# Substitutions in a minibinder against an RNase III domain-containing protein

The target is an RNase III domain-containing protein from Mesangiospermae.

Target sequence: MPSVCFTLFSVLLIASLPNFQGYATSDLHIRSSSPFSVALETLQKQLGYTFKSIHLLRRAMTHASFSEENNKALSILGANVIETAVSFQSLSKDIDISSKDLNLIIAEISKVESSCTGDASRLGLQKVVRVSPKTNSSAPSVVCGAFRAIFGAIAIDAANCDAAGKVFWDVHGAKLGVALPF

Starting binder: LEVILKFLTEKDLEEMRQLAIKVQKAAKNNEEPSKLILEADILEFKIMNKINEVDDPSLKDDKKEVKRLADKFFRFQGDLLESVKKKRAAQ

The predicted pose of the binder on its target:
Amino acid sequence: MPSVCFTLFSVLLIASLPNFQGYATSDLHIRSSSPFSVALETLQKQLGYTFKSIHLLRRAMTHASFSEENNKALSILGANVIETAVSFQSLSKDIDISSKDLNLIIAEISKVESSCTGDASRLGLQKVVRVSPKTNSSAPSVVCGAFRAIFGAIAIDAANCDAAGKVFWDVHGAKLGVALPF
Amino acid sequence: LEVILKFLTEKDLEEMRQLAIKVQKAAKNNEEPSKLILEADILEFKIMNKINEVDDPSLKDDKKEVKRLADKFFRFQGDLLESVKKKRAAQ
């Protein structure tokens, strides 16, 4: 009901109704901007995950500077997905790992200035994330937020945090054919 | 309406209206949506950037509300187009 109400009673649509000649010659030059939906198709192939609800990936790739429907909450979930995936793998390999060593591993993978930004840059997220004109889409916090939000979005789309964790490992550890020492 | 016109022109609103008409037609007739998906993406960038370029602190609350309305508009158009895309792919 609310989404239908928002659409039917949108002030923007009502404001347009008195227009005399709603003529439809589109003057938009498609070549003047990189299409967001095309970039999202490429990103899904890079991730090896196809979204059932593409709006989740659109939201994950939208910085708070651009839109109120943005990636902040998804990034929180995504950070938890990554830490869970790391903790699970570490304990599965060595149940006797110390909490100190586990925290060091988690901190290293979660660091914005290293692993998170590096993974985001390999996916080219600086070219996908929507930001306002005054926001740097290549800033480490921006690309890392979007990277984390991808896994929050996958977890919601699949209704399964483990599915998101698997995609994280594919992207982080081996997606480009190089095993990382960490 | 008067709040929206602090950020967008009548021409901007007419472009949004025309997009909505095209999208409804494509959804009704199960038309191939690829060009409209691109058109919607381009218009969304234009509209959101125009709203975001307004830096008047006295308009902060109005700016947030107009962005919310624009978000809902473009999400609805996008959801319709993706539904058509999925329906056609299943055939």

Every structure described here, and every gain, loss or neutral effect, is a computational estimate rather than a measurement.

## M48L

Binder M48, in helix 3, lies against target F66 and S67. Would M48L help or hurt the predicted interaction?

It hurts badly, and the starting design remains the incumbent. The mutant cannot be placed reliably on the target. Leucine's shorter, branched shape may fit this spot poorly.

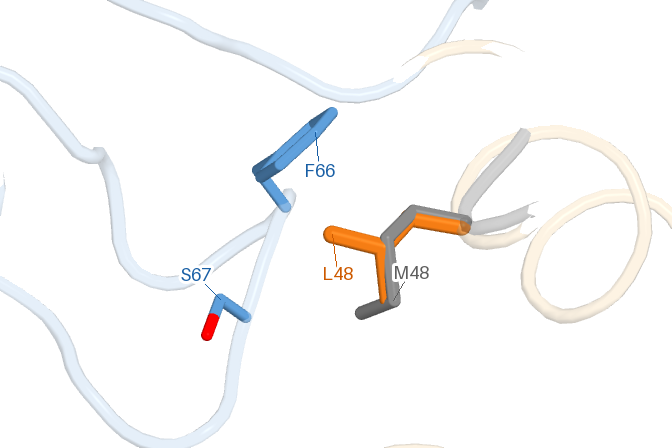
M48L overlaid on the earlier pose, with the old side chain gray, the new one orange, and target F66 and S67 blue. Only one of the repeated predictions is pictured each time, with dashes for its possible hydrogen bonds; some don't hold up in repeat predictions, and the text doesn't count them.

## F45R

Binder F45, also in helix 3, rests on target F66. What does F45R do to predicted affinity?

It raises it, making this mutant the incumbent. The binder shifts, and arginine just grazes target F36, F66 and R130. A flexible chain may suit this site better than a ring, though such faint contacts explain little.

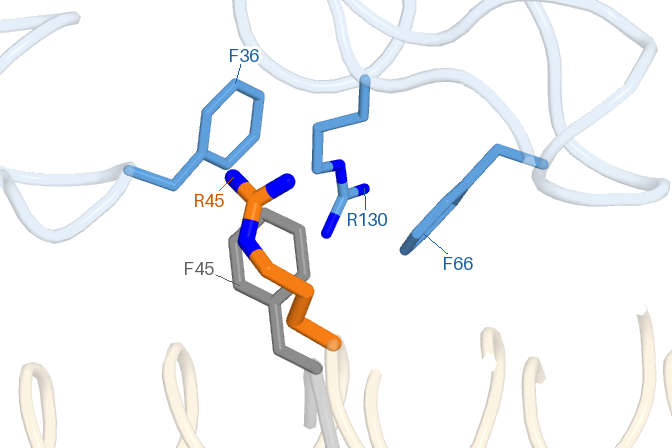
F45R beside target F36, F66 and R130.

## N49W

Binder N49, in helix 3, meets target P133. Would the binder be expected to bind better or worse after N49W?

Far worse, and no dependable bound arrangement emerges. Tryptophan is perhaps too bulky to sit beside this target loop.

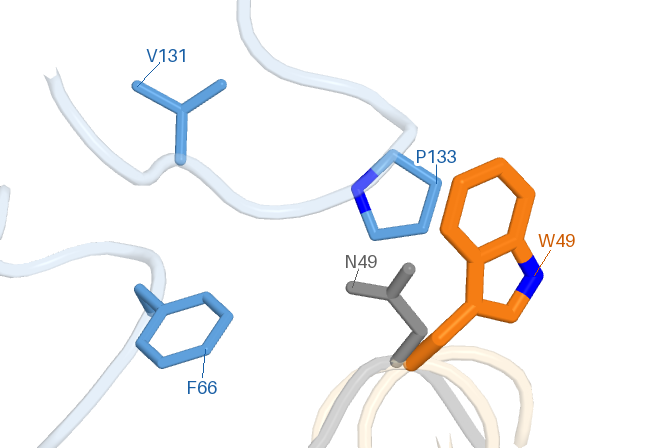
N49W overlaid on the earlier pose, with target F66, V131 and P133.

## E14S, E65Q and L69M

Binder E14 (helix 2) and E65 (helix 4) have no stable target contact, while L69 (helix 4) touches target F9. Do E14S, E65Q and L69M together favour or disfavour binding?

They are predicted to favour it, and all are carried forward. The binder repositions: M69 keeps target F9, F73 gains target L13, and R75 stops packing against target H55. Binder S14 and Q65 remain unengaged. Better hydrophobic packing is plausible, but no single substitution can be credited.

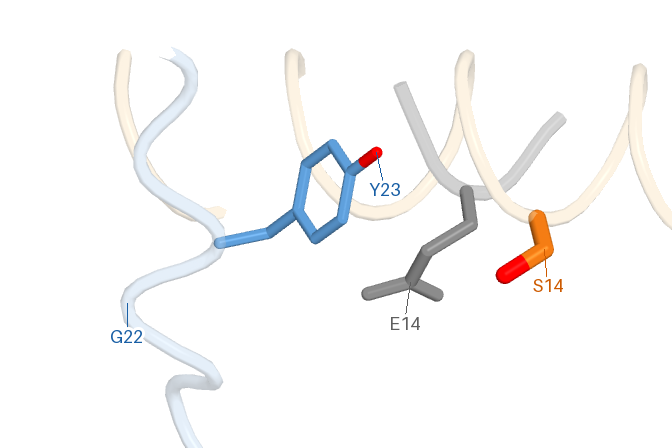
E14S with target G22 and Y23.

## M48F and G78F

Binder M48 touches target F66 and S67, whereas G78, in helix 4, has no lasting partner. Is complex formation favoured or disfavoured by M48F with G78F?

Favoured, by prediction, and this mutant becomes the incumbent. Binder F48 keeps both partners and F78 reaches target R58. Binder R45 and K67 also settle against target R130 and E68, respectively. Ring-to-ring packing at 48, a ring against arginine at 78, or both could be responsible.

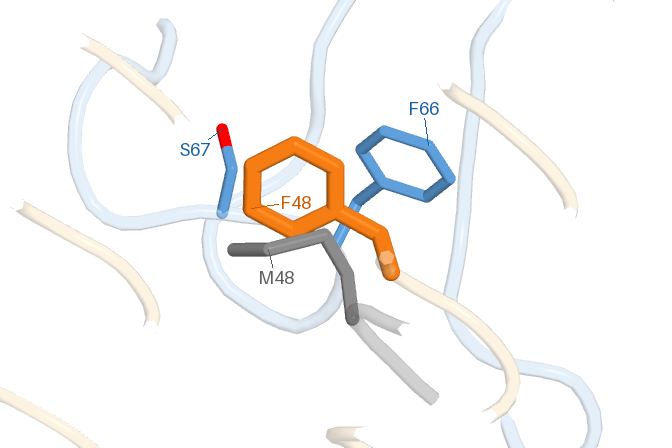
M48F beside target F66 and S67.

## E10K, L38Y and F73Y

Binder E10 (helix 2) grazes target L17, L38 (helix 3) rests on target P35, and F73 (helix 4) now lacks a stable contact. Would E10K, L38Y and F73Y help or hurt the modelled interaction?

They hurt. The binder shifts, K10 and Y38 keep the same partners, and Y73 brushes target F6. These contacts leave the loss unexplained.

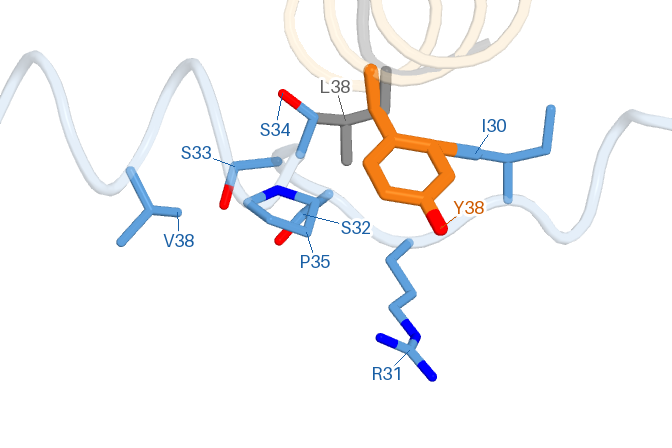
L38Y with target I30 through P35 and V38.

## A20E, K64R and D71V

Binder A20 (helix 2) is unengaged. In helix 4, K64 touches target E68, and D71 hydrogen-bonds to target S67 and the backbone of E68 and E69. What do A20E, K64R and D71V do to computed affinity?

They lower it sharply. Binder V71 touches target E69 without those bonds, while E20 and R64 only skim target V11 and E68, respectively. The binder moves, and its K67 loses a hydrogen bond to the target S65 backbone. Valine's nonpolar side chain is a likely cause, though it is not isolated.

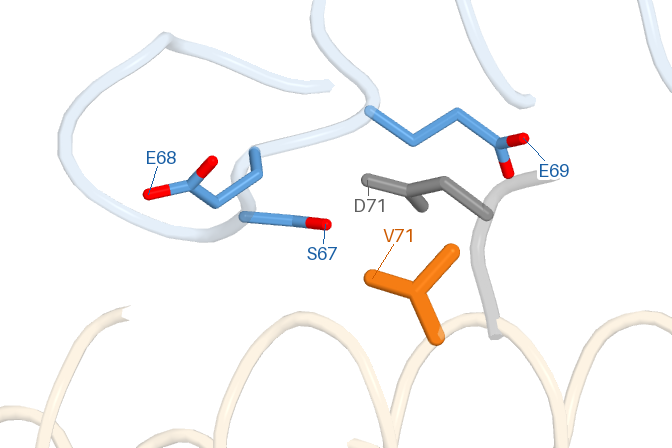
D71V beside target S67, E68 and E69.

## N49I, N52V and K67M

Binder N49 meets target P133, and N52 (helix 3) touches target S132 and hydrogen-bonds to the backbone of S65 and F66. Binder K67 (helix 4) also bonds to target S65 and touches E68. Would predicted binding be better or worse after N49I, N52V and K67M?

Far worse, with no trustworthy placement of the binder. These hydrophobic side chains cannot donate hydrogen bonds, which probably leaves the target loop's backbone unsatisfied.

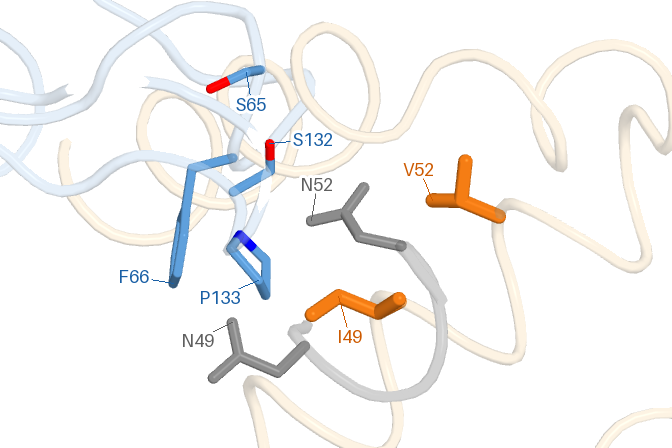
N52V and N49I overlaid on the earlier pose, with target S65, F66, S132 and P133.

## L1I and I4M

Binder L1, at the N-terminus, has no regular partner, and I4 (helix 1) touches target F9. Do L1I and I4M favour or disfavour modelled binding?

They do neither, so the incumbent stays. Neither new residue holds a target contact, suggesting that the one made by I4 is dispensable.

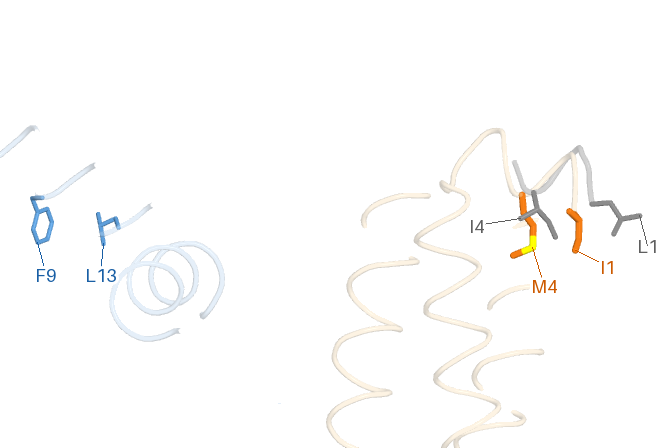
I4M and L1I with target F9 and L13.

## S14F and E15A

In binder helix 2, S14 skims target L17 and F20, and E15 is unengaged. Is complex formation favoured or disfavoured by S14F with E15A?

Neither; the prediction hardly changes, and the incumbent stands. The binder shifts and F14 lies against target F20, while A15 stays unengaged. Extra hydrophobic contact here apparently adds little.

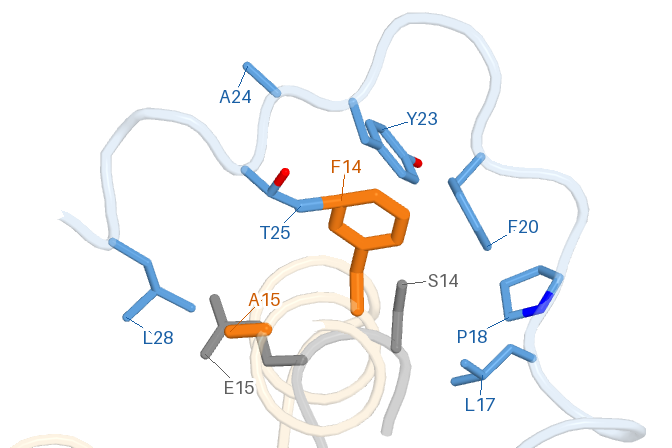
S14F and E15A with target residues including L17, F20 and Y23.

## R45M

Binder R45 lies along target R130. Would R45M help or hurt the predicted interaction?

Neither, really, and arginine is retained. Methionine touches target F66 and R130, while binder N49 loses target P133. Positive charge therefore seems unnecessary at 45, and length and flexibility may be what count.

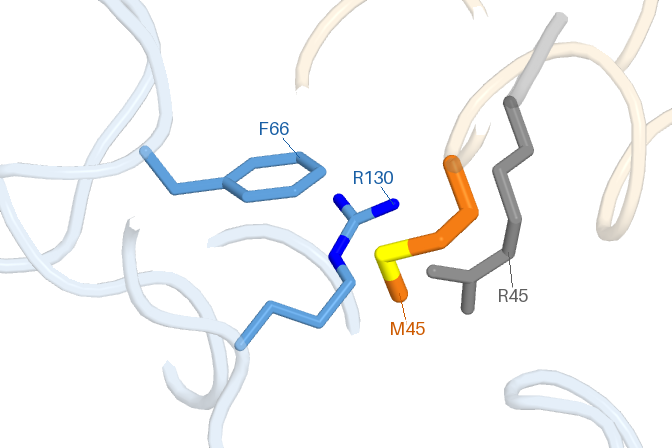
R45M beside target F66 and R130.

## R17L, K67L and K72P

Binder R17 (helix 2) touches target I14 and L17, K67 bonds to the target S65 backbone and touches E68, and binder K72 (helix 4) meets target F6. What do R17L, K67L and K72P do to predicted affinity?

They lower it. Binder L17 contacts target L13 and F20, L67 keeps only target E68, and P72 grazes target E69. The missing hydrogen bond and proline's tendency to disrupt helices could both contribute.

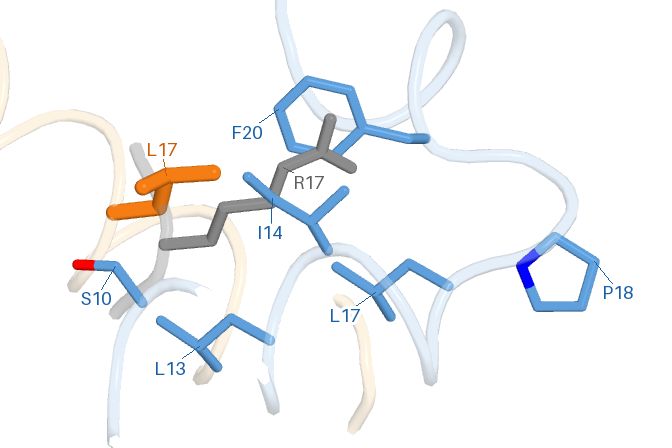
R17L with target residues including L13, I14, L17 and F20.

## R45Y and F78Q

Binder R45 and F78 rest on target R130 and R58, respectively. Would the binder be expected to bind better or worse after R45Y and F78Q?

Worse. Both partners remain, and Y45 adds target F66, so the contacts offer no clear explanation. Restoring a ring at 45 or removing one at 78 may be costly.

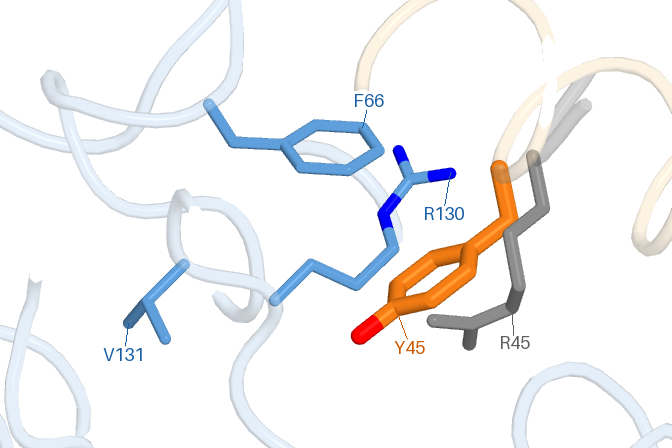
R45Y beside target F66, R130 and V131.

## R68K and R75K

In binder helix 4, R68 touches target E68, while R75 meets target H55 and forms a salt bridge with E69, close to the positive R59. Do R68K and R75K favour or disfavour binding?

They disfavour it in the prediction. Binder K68 keeps its partner and I42 gains target I30, but K75 only brushes target E69. Charge is conserved, so arginine's reach and broad guanidinium group may be what matter.

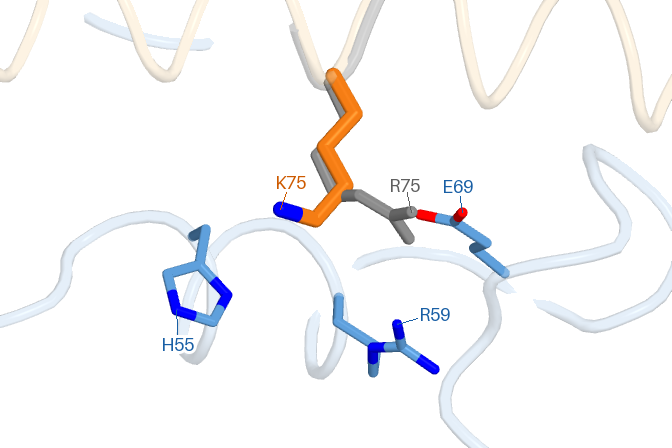
R75K beside target H55, R59 and E69.

## F48N

Binder F48 sits against target F66 and S67. Is modelled complex formation favoured or disfavoured by F48N?

Disfavoured. Asparagine keeps only target F66. Binder E44 and R45 gain target F66 too, but D41 stops packing against target F36 and S37, and K67 trades its bond to target S65 for contact with S67. This lone substitution suggests that 48 needs a sizeable nonpolar surface.

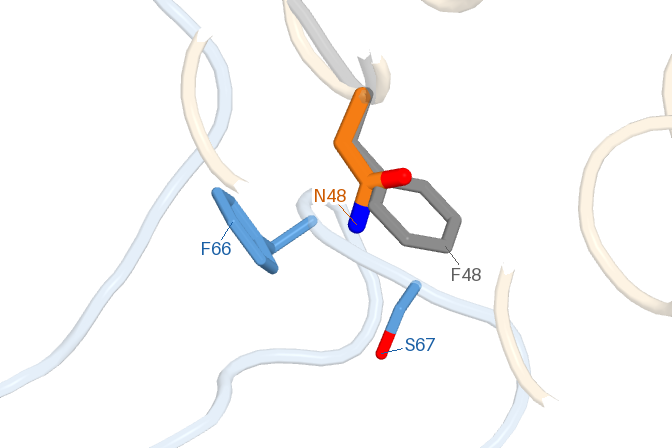
F48N with target F66 and S67, the old binder overlaid on the new pose.

## F48Y and D71T

Binder F48 covers target F66 and S67, and D71 hydrogen-bonds along target S67 to E69. Would F48Y with D71T help or hurt the computed interaction?

The pair hurts greatly. Y48 keeps both partners, and T71 still bonds to target S67 but loses the backbone bonds. The binder shifts, and its D41, R45 and K67 lose packing with target F36, R130 and E68, respectively. Threonine probably cannot replace the carboxylate, though tyrosine's hydroxyl may share the blame.

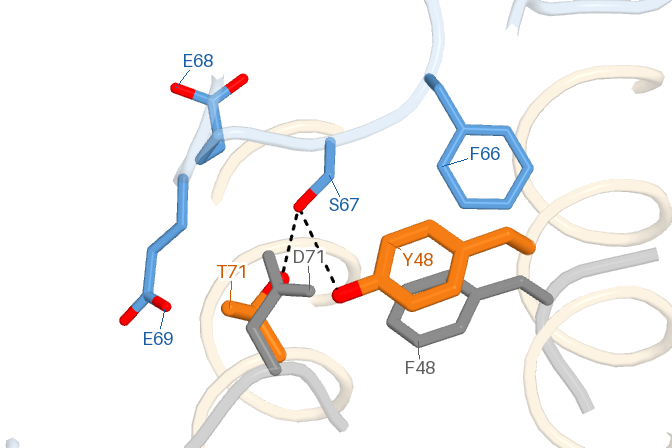
D71T and F48Y with target F66 through E69.

## Q18L and R75N

Binder Q18 (helix 2) skims target F20, and R75 touches target H55 and pairs with E69. What do Q18L and R75N do to predicted affinity?

They lower it steeply. The binder repositions, with L18 unengaged and K72 reaching target C5. Binder N75 hydrogen-bonds to target E69, plausibly a poor exchange for arginine's salt bridge and packing.

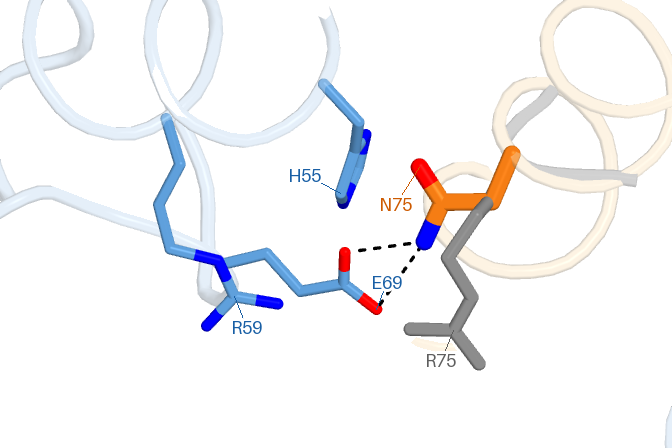
R75N beside target H55, R59 and E69.

## R17I, E44Y and K85H

Binder R17 touches target I14 and L17. Salt bridges join binder E44 (helix 3) to target R58 and R130, and binder K85 (helix 4) to target E41. Would predicted binding be better or worse after R17I, E44Y and K85H?

Far worse. I17 keeps target I14, Y44 touches target F66 and R130 and bonds to S67, and H85 is unengaged. As the binder shifts, L38 slides from target P35 to S34, and D41 loses target F36 and its bond to the S37 backbone. The vanished salt bridges are a likely cause.

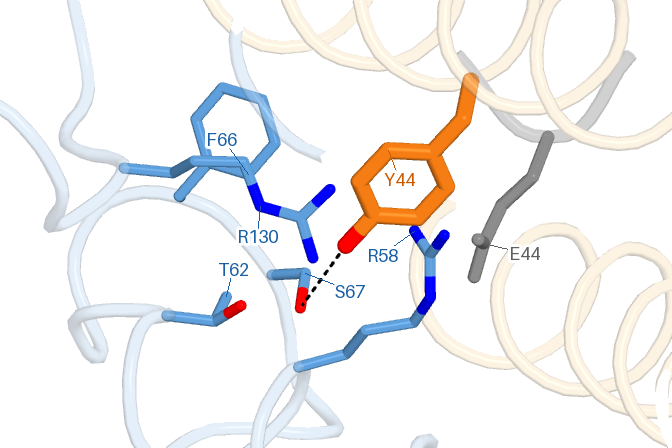
E44Y with target R58, T62, F66, S67 and R130.

## What this target wants

The best design overall carries E14S, F45R, M48F, E65Q, L69M and G78F, and is predicted to bind far better than the starting binder.

Its sequence: LEVILKFLTEKDLSEMRQLAIKVQKAAKNNEEPSKLILEADILERKIFNKINEVDDPSLKDDKKQVKRMADKFFRFQFDLLESVKKKRAAQ

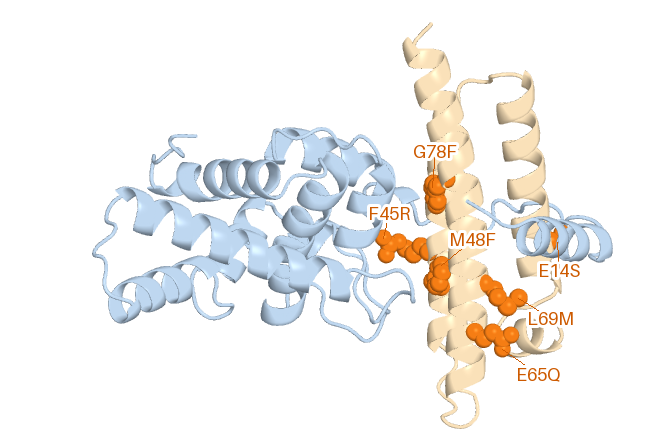
The whole final complex, with the target pale blue, the binder pale orange, and substituted side chains as orange spheres.

The predictions favour an interface carried by binder helices 3 and 4, centred on the target loop from S65 to E69. That loop takes hydrogen bonds from binder N52, K67 and D71, nonpolar packing from phenylalanine at 48, and a salt bridge from arginine at 75. Nearby, acidic binder D41 and E44 meet target R58, E44 also reaches target R130, and binder K85 pairs with target E41. Binder position 45 appears to prefer a long, flexible chain, and phenylalanine at 78 is worth retaining. Many of these preferences are inferred from contacts or grouped substitutions.

The predictions argue against leucine or asparagine at 48 and tryptophan at 49. Less directly, they also argue against shortening R75, putting proline in helix 4, or trading hydrogen bonds and salt bridges for hydrophobic contact. The substitutions L1I, I4M, S14F and E15A, outside the main helices, make little predicted difference.